Side chains at the interface of a minibinder and a putative dehydratase

The target is a putative pterin-4-alpha-carbinolamine dehydratase from the Terrabacteria group: MAELLNDEEISDALTKLPTWQREGDSITRTAELASFGQAMEAVNRVAELAESVNHHPDIDIRWRNVTFRLSTHSAGGLTAKDVSLAEQIDETIDNL

The starting design is an 81-residue minibinder: MSEAIKLILELLAVAYDRGDKEAVTFLVKMLGEYVDVEGFPFNEKGEPDLKIYLESSKMEKNAPKVLKKVKKYGRKKGLIQ

Predicted structure:
Amino acid sequence: MAELLNDEEISDALTKLPTWQREGDSITRTAELASFGQAMEAVNRVAELAESVNHHPDIDIRWRNVTFRLSTHSAGGLTAKDVSLAEQIDETIDNL
Amino acid sequence: MSEAIKLILELLAVAYDRGDKEAVTFLVKMLGEYVDVEGFPFNEKGEPDLKIYLESSKMEKNAPKVLKKVKKYGRKKGLIQ
């Protein structure tokens, strides 16, 4: 069972994740890809990553802008799973 | 991950690039049968405005049906071989 991060732990994690911001009980990143095709590739790779770690973001697609939203719904907030997946999403986007 | 979402998103990019509104509409419908989707295939600018909710149980349950439908449609429309 994943434990909720407190506000200080979340704040500290976000200093290491400058592309992400906190929105209530979730964190989000919006990535603008070079094309819609690249946006779809980003979504595909993130979906594959999510399956491999069994933790899934919500994904908002607005043309070339893709927003990833992370939260641990079963815990009712943010956990280490969210921070870890955010780091891996960043790596995935960096390697497009 | 299921082959279904990968194929849907690949074909969606092709269909959108070609301006094939019928194919885009169908592929968004198929995406919605595979995962939960909200929004519009075309907003006021003609661009996709979609929100996708990835859920392992729905993806696992529906993947074979969705993949079959998408492959059949893609072959029919000449989007895949």

The site combines a target helix with a neighboring strand edge. Along the helix, target F36, M40, V43 and A47 offer a largely nonpolar surface, which the binder covers with its first helix. The binder's third strand lies alongside the target strand, with P48, L50 and I52 forming backbone hydrogen bonds to target W63, I61 and I59, respectively.

All structures and binding effects described here are computed, not measured. Each mutant is made from the best design so far, the incumbent, and its mutations carry forward only if it displaces that design.

1. M1Y and I52L alter the binder's first residue, which rests on target A47 and E51, and a strand residue that touches target I61. The prediction is essentially unchanged, so the starting design stays. Y1 adds a hydrogen bond to target N44 and contact with E48, while L52 keeps both the I61 contact and the backbone bond to I59. Extra contacts evidently need not add up to an advantage.

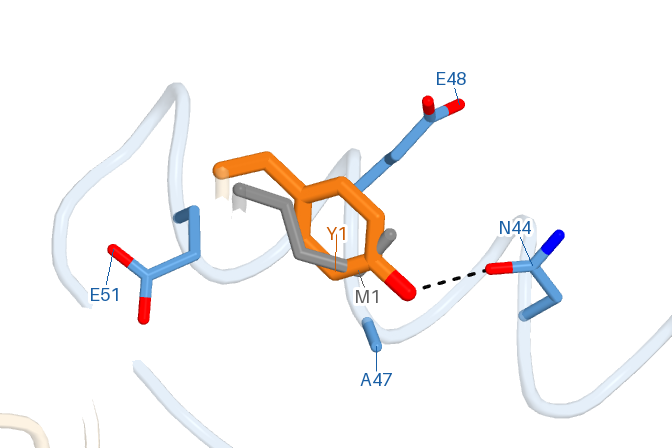
M1Y beside target N44, A47, E48 and E51, with the old side chain gray, the new one orange and target residues blue. In every panel, a dashed line is a polar contact in that particular model; the discussion ignores those that don't recur across predictions.

2. G19R replaces a binder loop glycine that has no consistent contact with the target. The calculation disfavors it. Arginine finds no partner either, so the interface does not explain the loss; the loop may need glycine's backbone freedom.

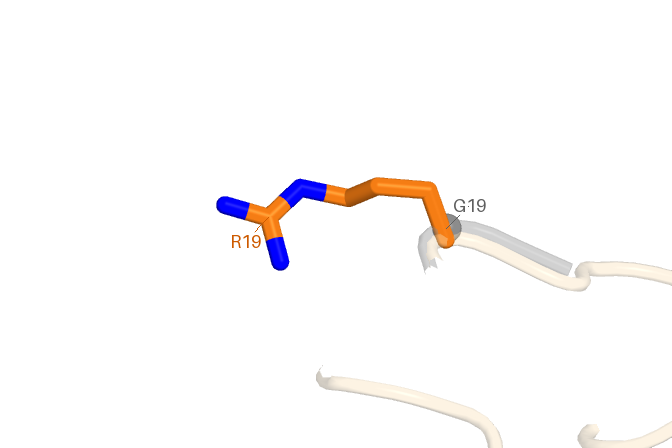
G19R, with no target residue near enough to draw.

3. P48W changes the binder proline that sits against target F36 and W63 and bonds to the W63 backbone. The mutant comes out behind in the prediction, and the binder can no longer be placed reliably. Tryptophan may be too bulky for this aromatic corner, or the strand may depend on proline's rigidity.

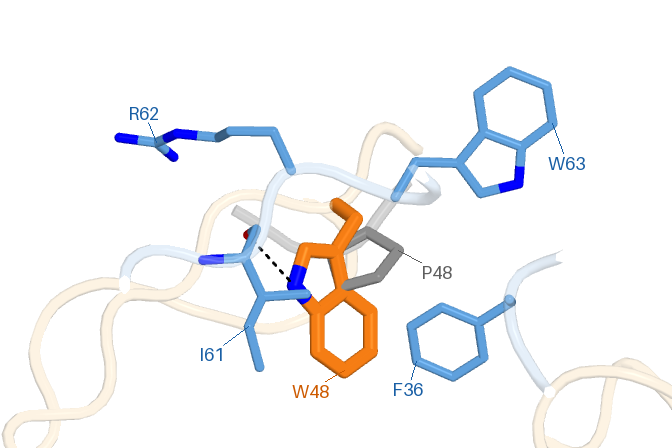
P48W with target F36, I61, R62 and W63.

4. E47Y and L50Y put tyrosines in the binder's third strand, where E47 touches target W63 and L50 pairs with the backbone of target I61. The result is inferior by the score. No dependable arrangement of the complex emerges. The rings might crowd the strand pairing, but their effects cannot be separated.

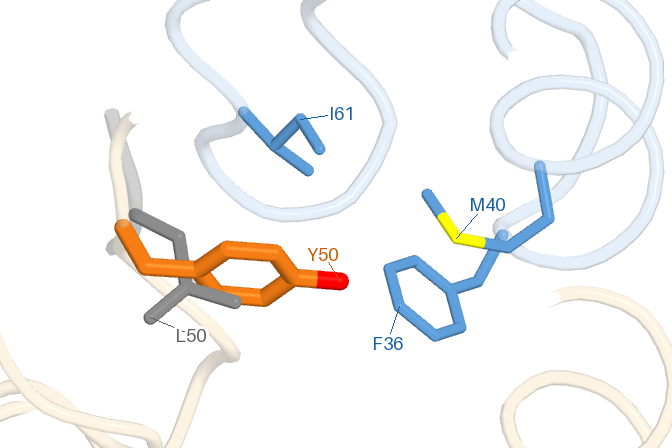
L50Y with target F36, M40 and I61.

5. L54E swaps in an acid for the binder loop leucine nestled among target A47, H56, P57 and I59. It falls far behind in the prediction, and the binder's position becomes uncertain. A likely reason is that a carboxylate must give up water to enter this mostly nonpolar niche and gets little in return.

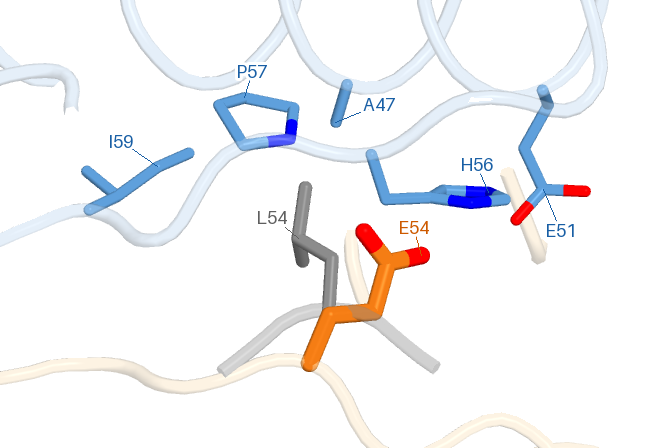
L54E amid target A47, E51, H56, P57 and I59.

6. Y16M changes a binder helix residue lying against target F36 and W63, while L50Y again changes the partner of target I61. The calculation puts the pair about level with the incumbent. M16 keeps both aromatic neighbors, but Y50 only grazes target F36 and I61 and loses the backbone bond, and binder E60 approaches the like-charged target E51. Tyrosine at 50 thus seems tolerable in some company.

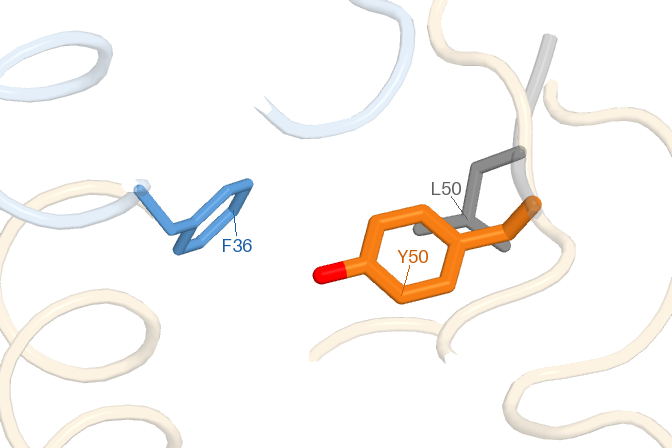
L50Y near target F36, with the old binder superimposed on the new pose.

7. P41Y replaces a proline in the binder's second strand that has no lasting target contact. The mutant is far superior by the score and becomes the incumbent. Y41 also stays off the target, but binder L12 now meets target M40, and binder Y16 and D49 gain hydrogen bonds to target W63, while P48 stops packing against it. Proline lacks the amide hydrogen used in strand pairing, so its removal may settle the binder's own sheet and help the interface indirectly.

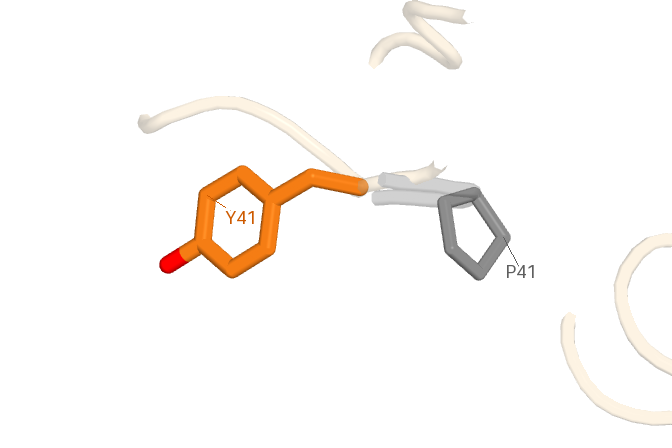
P41Y, with no target residue within drawing range.

8. L9G and E47V remove a binder leucine that spans target M40, V43 and N44 and shorten the side chain beside target W63. The calculation strongly disfavors them. V47 still touches W63, but G9 only brushes M40. Binder M1 and L12 lose target A47 and M40, respectively, and Y16 loses its hydrogen bond, although S2 picks up target E48. A cavity and a less stable helix at G9 are plausible causes, though that mutation is not tested alone.

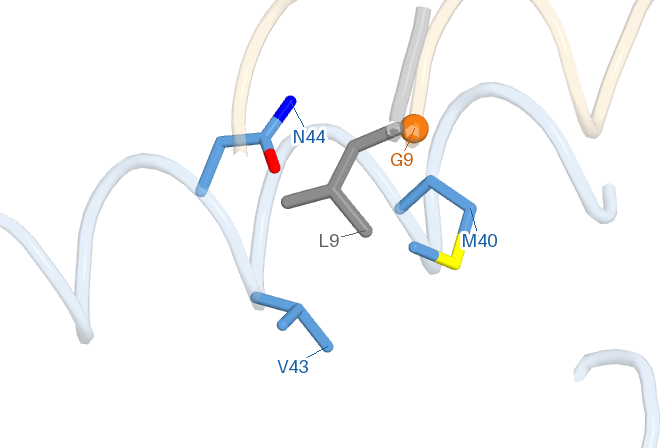
L9G facing target M40, V43 and N44.

9. Y16A trims the binder tyrosine that touches target F36 and hydrogen-bonds to W63, and E55S shortens a loop residue skimming target H56 and H73. The score hardly moves, and neither is kept. A16 still reaches both aromatics, binder P48 regains its packing with W63, and S55 grazes H56. The tyrosine's hydrogen bond appears dispensable.

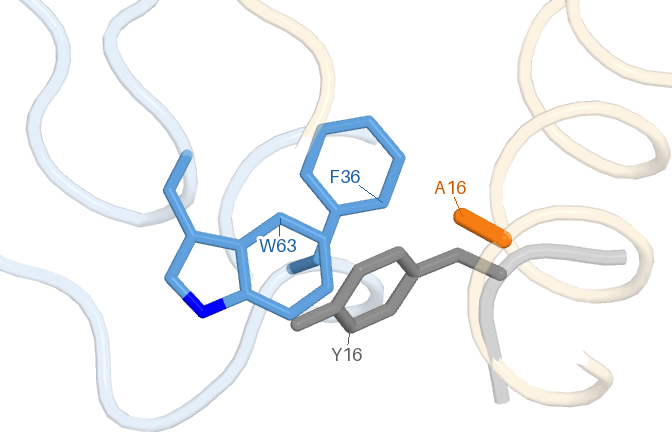
Y16A beside target F36 and W63.

10. L50V and I52W alter binder strand residues that both lean on target I61 and make backbone bonds to I61 and I59, respectively. This mutant is far inferior by the score. With no trustworthy model of the complex, the reason is a guess: tryptophan may wedge the strands apart, and valine may fill leucine's space poorly.

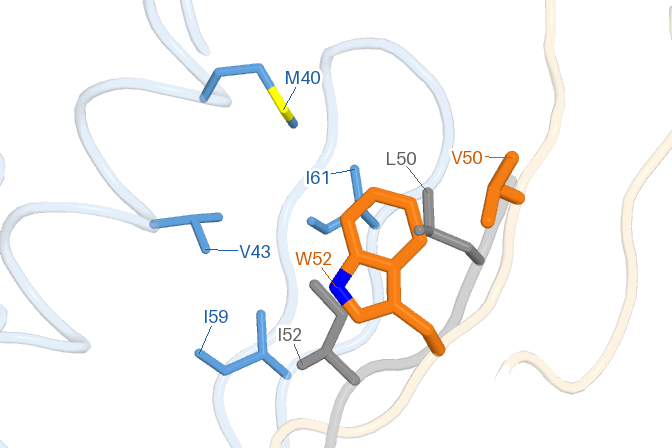
I52W and L50V with target M40, V43, I59 and I61.

11. G39E adds a charge at a binder loop position with no regular target contact. The prediction is a near tie, so the incumbent stands. E39 does form a salt bridge with target R62, but ion pairs at a surface compete with water and often yield little net benefit.

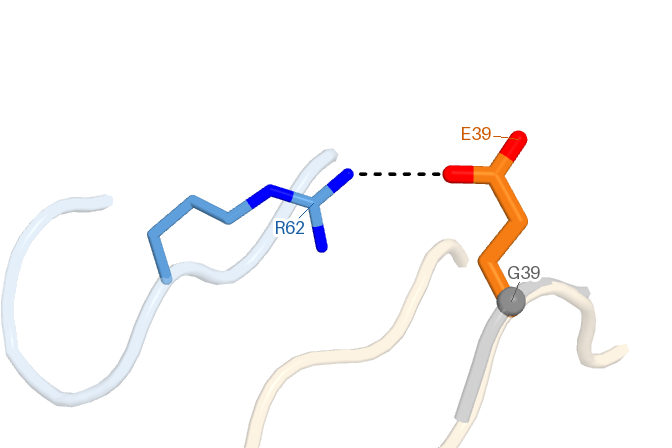
G39E and target R62.

12. Y16A, beside target F36 and W63, now comes with D49H, which replaces the binder aspartate that forms a salt bridge with target R62 and bonds to the W63 backbone. The calculation has no real preference, and neither carries forward. H49 lies against R62 without either polar link, A16 touches only F36, binder P48 regains W63, and binder I52 shifts its packing from target I61 to I59. This salt bridge also looks optional.

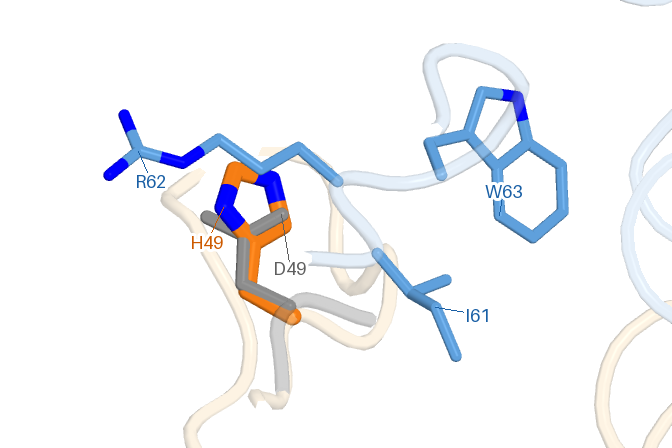
D49H with target I61, R62 and W63.

13. L12K puts lysine in place of the binder helix leucine that touches target M40. It is heavily disfavored by the calculation, which finds no convincing placement for the binder. A charge probably suits neither the greasy methionine surface nor the packing around the binder's helix.

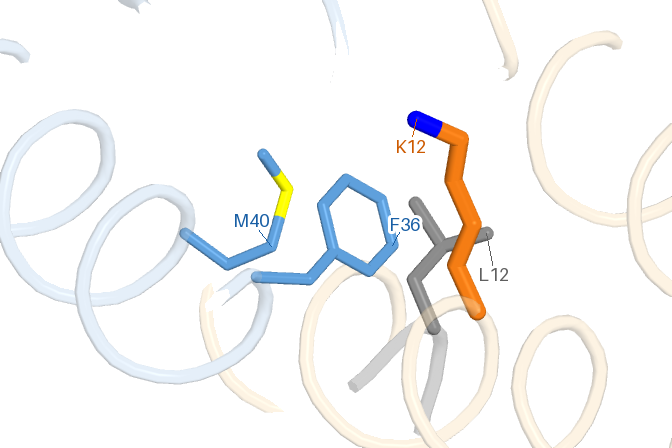
L12K near target F36 and M40.

14. L12F and A13T enlarge neighboring binder residues that both rest on target M40. Together they come out far behind in the prediction. F12 keeps M40 and adds target F36, while T13 meets target G37 instead. The helices may be too close here for extra bulk, although either mutation could be responsible.

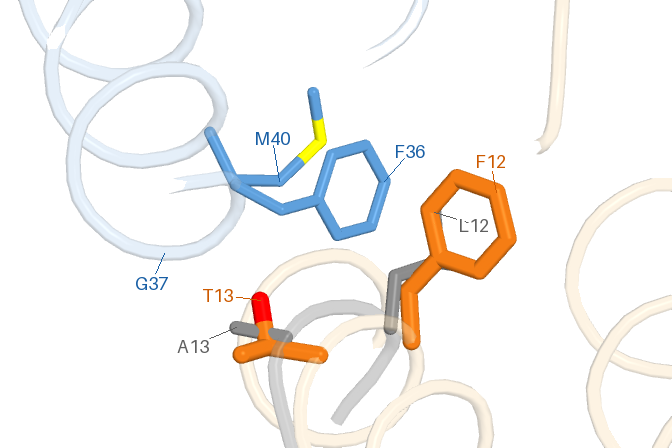
A13T and L12F opposite target F36, G37 and M40.

15. L50I and E55I change the binder leucine paired with target I61 and the glutamate at the fringe of target H56 and H73. By the score, the mutant is inferior by a wide margin. I50 keeps leucine's contacts and I55 just brushes target E51 and H56, but binder D49 loses its bond to target W63, and K51 and I52 slip off target D60 and I61. As with valine, branching next to the backbone at 50 may disturb the fit, though neither substitution is tried alone.

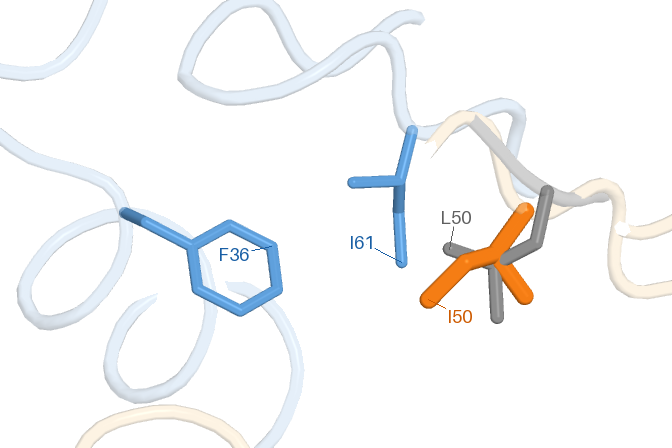
L50I beside target F36 and I61.

16. I5F enlarges a binder helix residue with no stable target contact, and D49H again removes the salt bridge to target R62. The calculation favors this mutant, making it the incumbent. F5 reaches target N44 and A47, binder M1 gains contact with target E51, and H49 stays against R62 without aspartate's polar bonds. Since the earlier mutant with D49H is neutral, the ring's added coverage of the target helix is a plausible but unproven explanation.

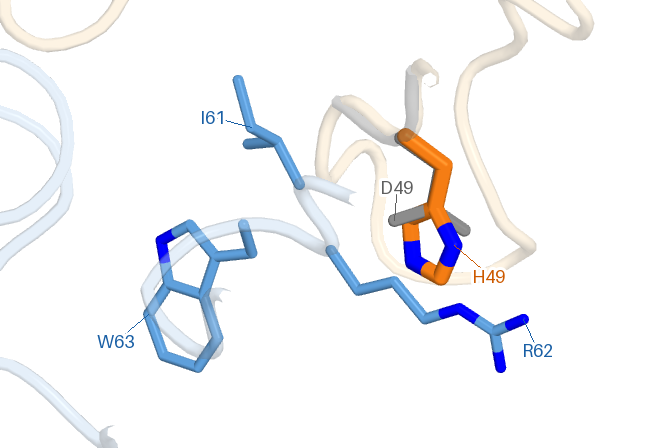
D49H alongside target I61, R62 and W63.

17. Y16A and Y53K remove binder tyrosines, the first against target F36 and W63 and the second against target D58. The two designs finish about even by the score, so the incumbent remains. A16 keeps its neighbors without the hydrogen bond, and binder P48 again settles onto W63. K53 touches D58, but the opposite charges bring no evident gain.

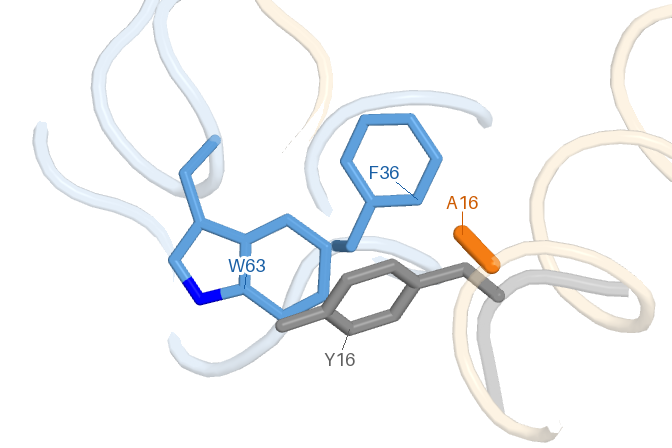
Y16A next to target F36 and W63.

18. E47F and E55H replace binder glutamates, one touching target W63 and one currently without a persistent contact. The prediction barely shifts, and both are set aside. F47 lies against W63, while H55 finds no partner. Position 47 can apparently hold a ring, so bulk there is unlikely to be the whole explanation for the E47Y and L50Y result.

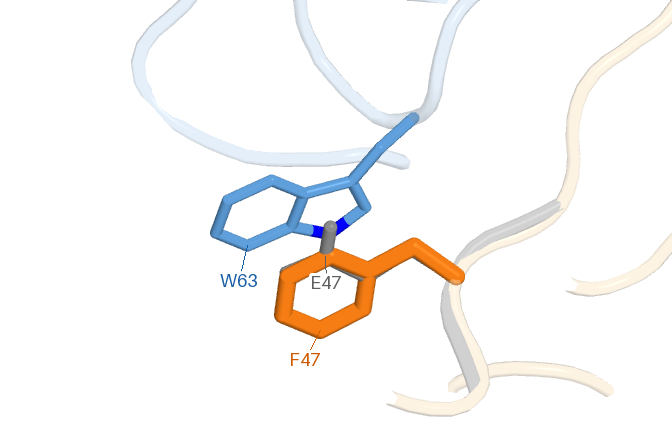
E47F against target W63.

19. Y16A, facing target F36 and W63, is combined with Y34L in the binder's second helix, where the tyrosine has no sustained target contact. The mutant comes out ahead in the prediction and takes over as incumbent. A16 keeps both aromatic contacts, binder P48 regains W63, and L34 stays off the target. The same changes around 16 occur in neutral mutants, so contacts do not explain the gain; L34 may improve the binder's internal packing, alone or together with A16.

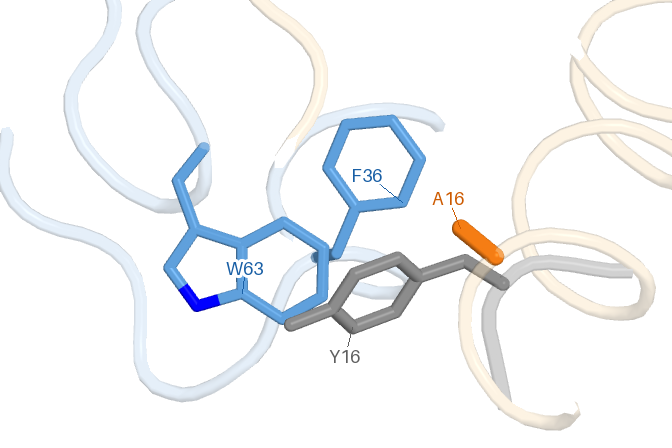
Y16A with target F36 and W63.

That last incumbent is the best design overall. It carries I5F, Y16A, Y34L, P41Y and D49H, has a confidently predicted interface, and is far superior to the start by the score.

Its sequence is: MSEAFKLILELLAVAADRGDKEAVTFLVKMLGELVDVEGFYFNEKGEPHLKIYLESSKMEKNAPKVLKKVKKYGRKKGLIQ

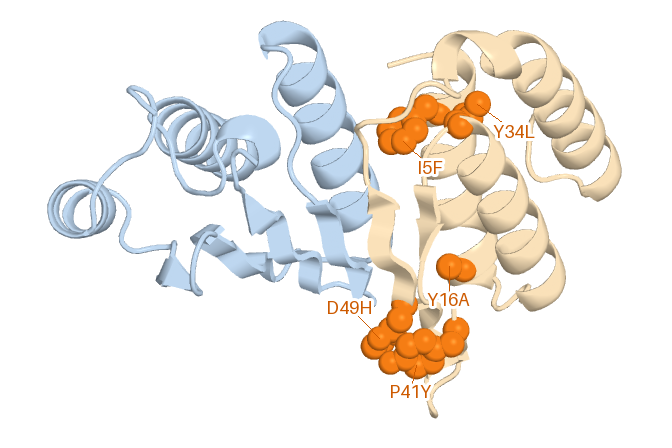
The whole final complex, with the target pale blue, the binder pale orange and side chains that differ from the start as orange spheres.

Against this target, the predictions favor a close-fitting nonpolar helix face beside a paired strand. On the binder helix, that means leucine at 9 over target M40, V43 and N44, leucine at 12 and alanine at 13 against M40, and probably phenylalanine at 5 over A47. Alanine suffices at 16. On the binder strand, proline at 48, leucine at 50 and a medium aliphatic residue at 52 maintain the backbone bonds to target W63, I61 and I59. Just beyond, binder L54 fills the niche around target H56 and P57.

The predictions disfavor lysine at binder position 12, glutamate at 54 and tryptophan at 48. Paired mutations also caution against glycine at 9, added bulk at 12 and 13, valine or isoleucine at 50, and tryptophan at 52. Salt bridges to target R62 appear to earn little. Away from the interface, the calculation prefers glycine to arginine at binder position 19 and strongly prefers tyrosine to proline at 41, which suggests that the fold supporting the contacts deserves as much care as the contacts themselves.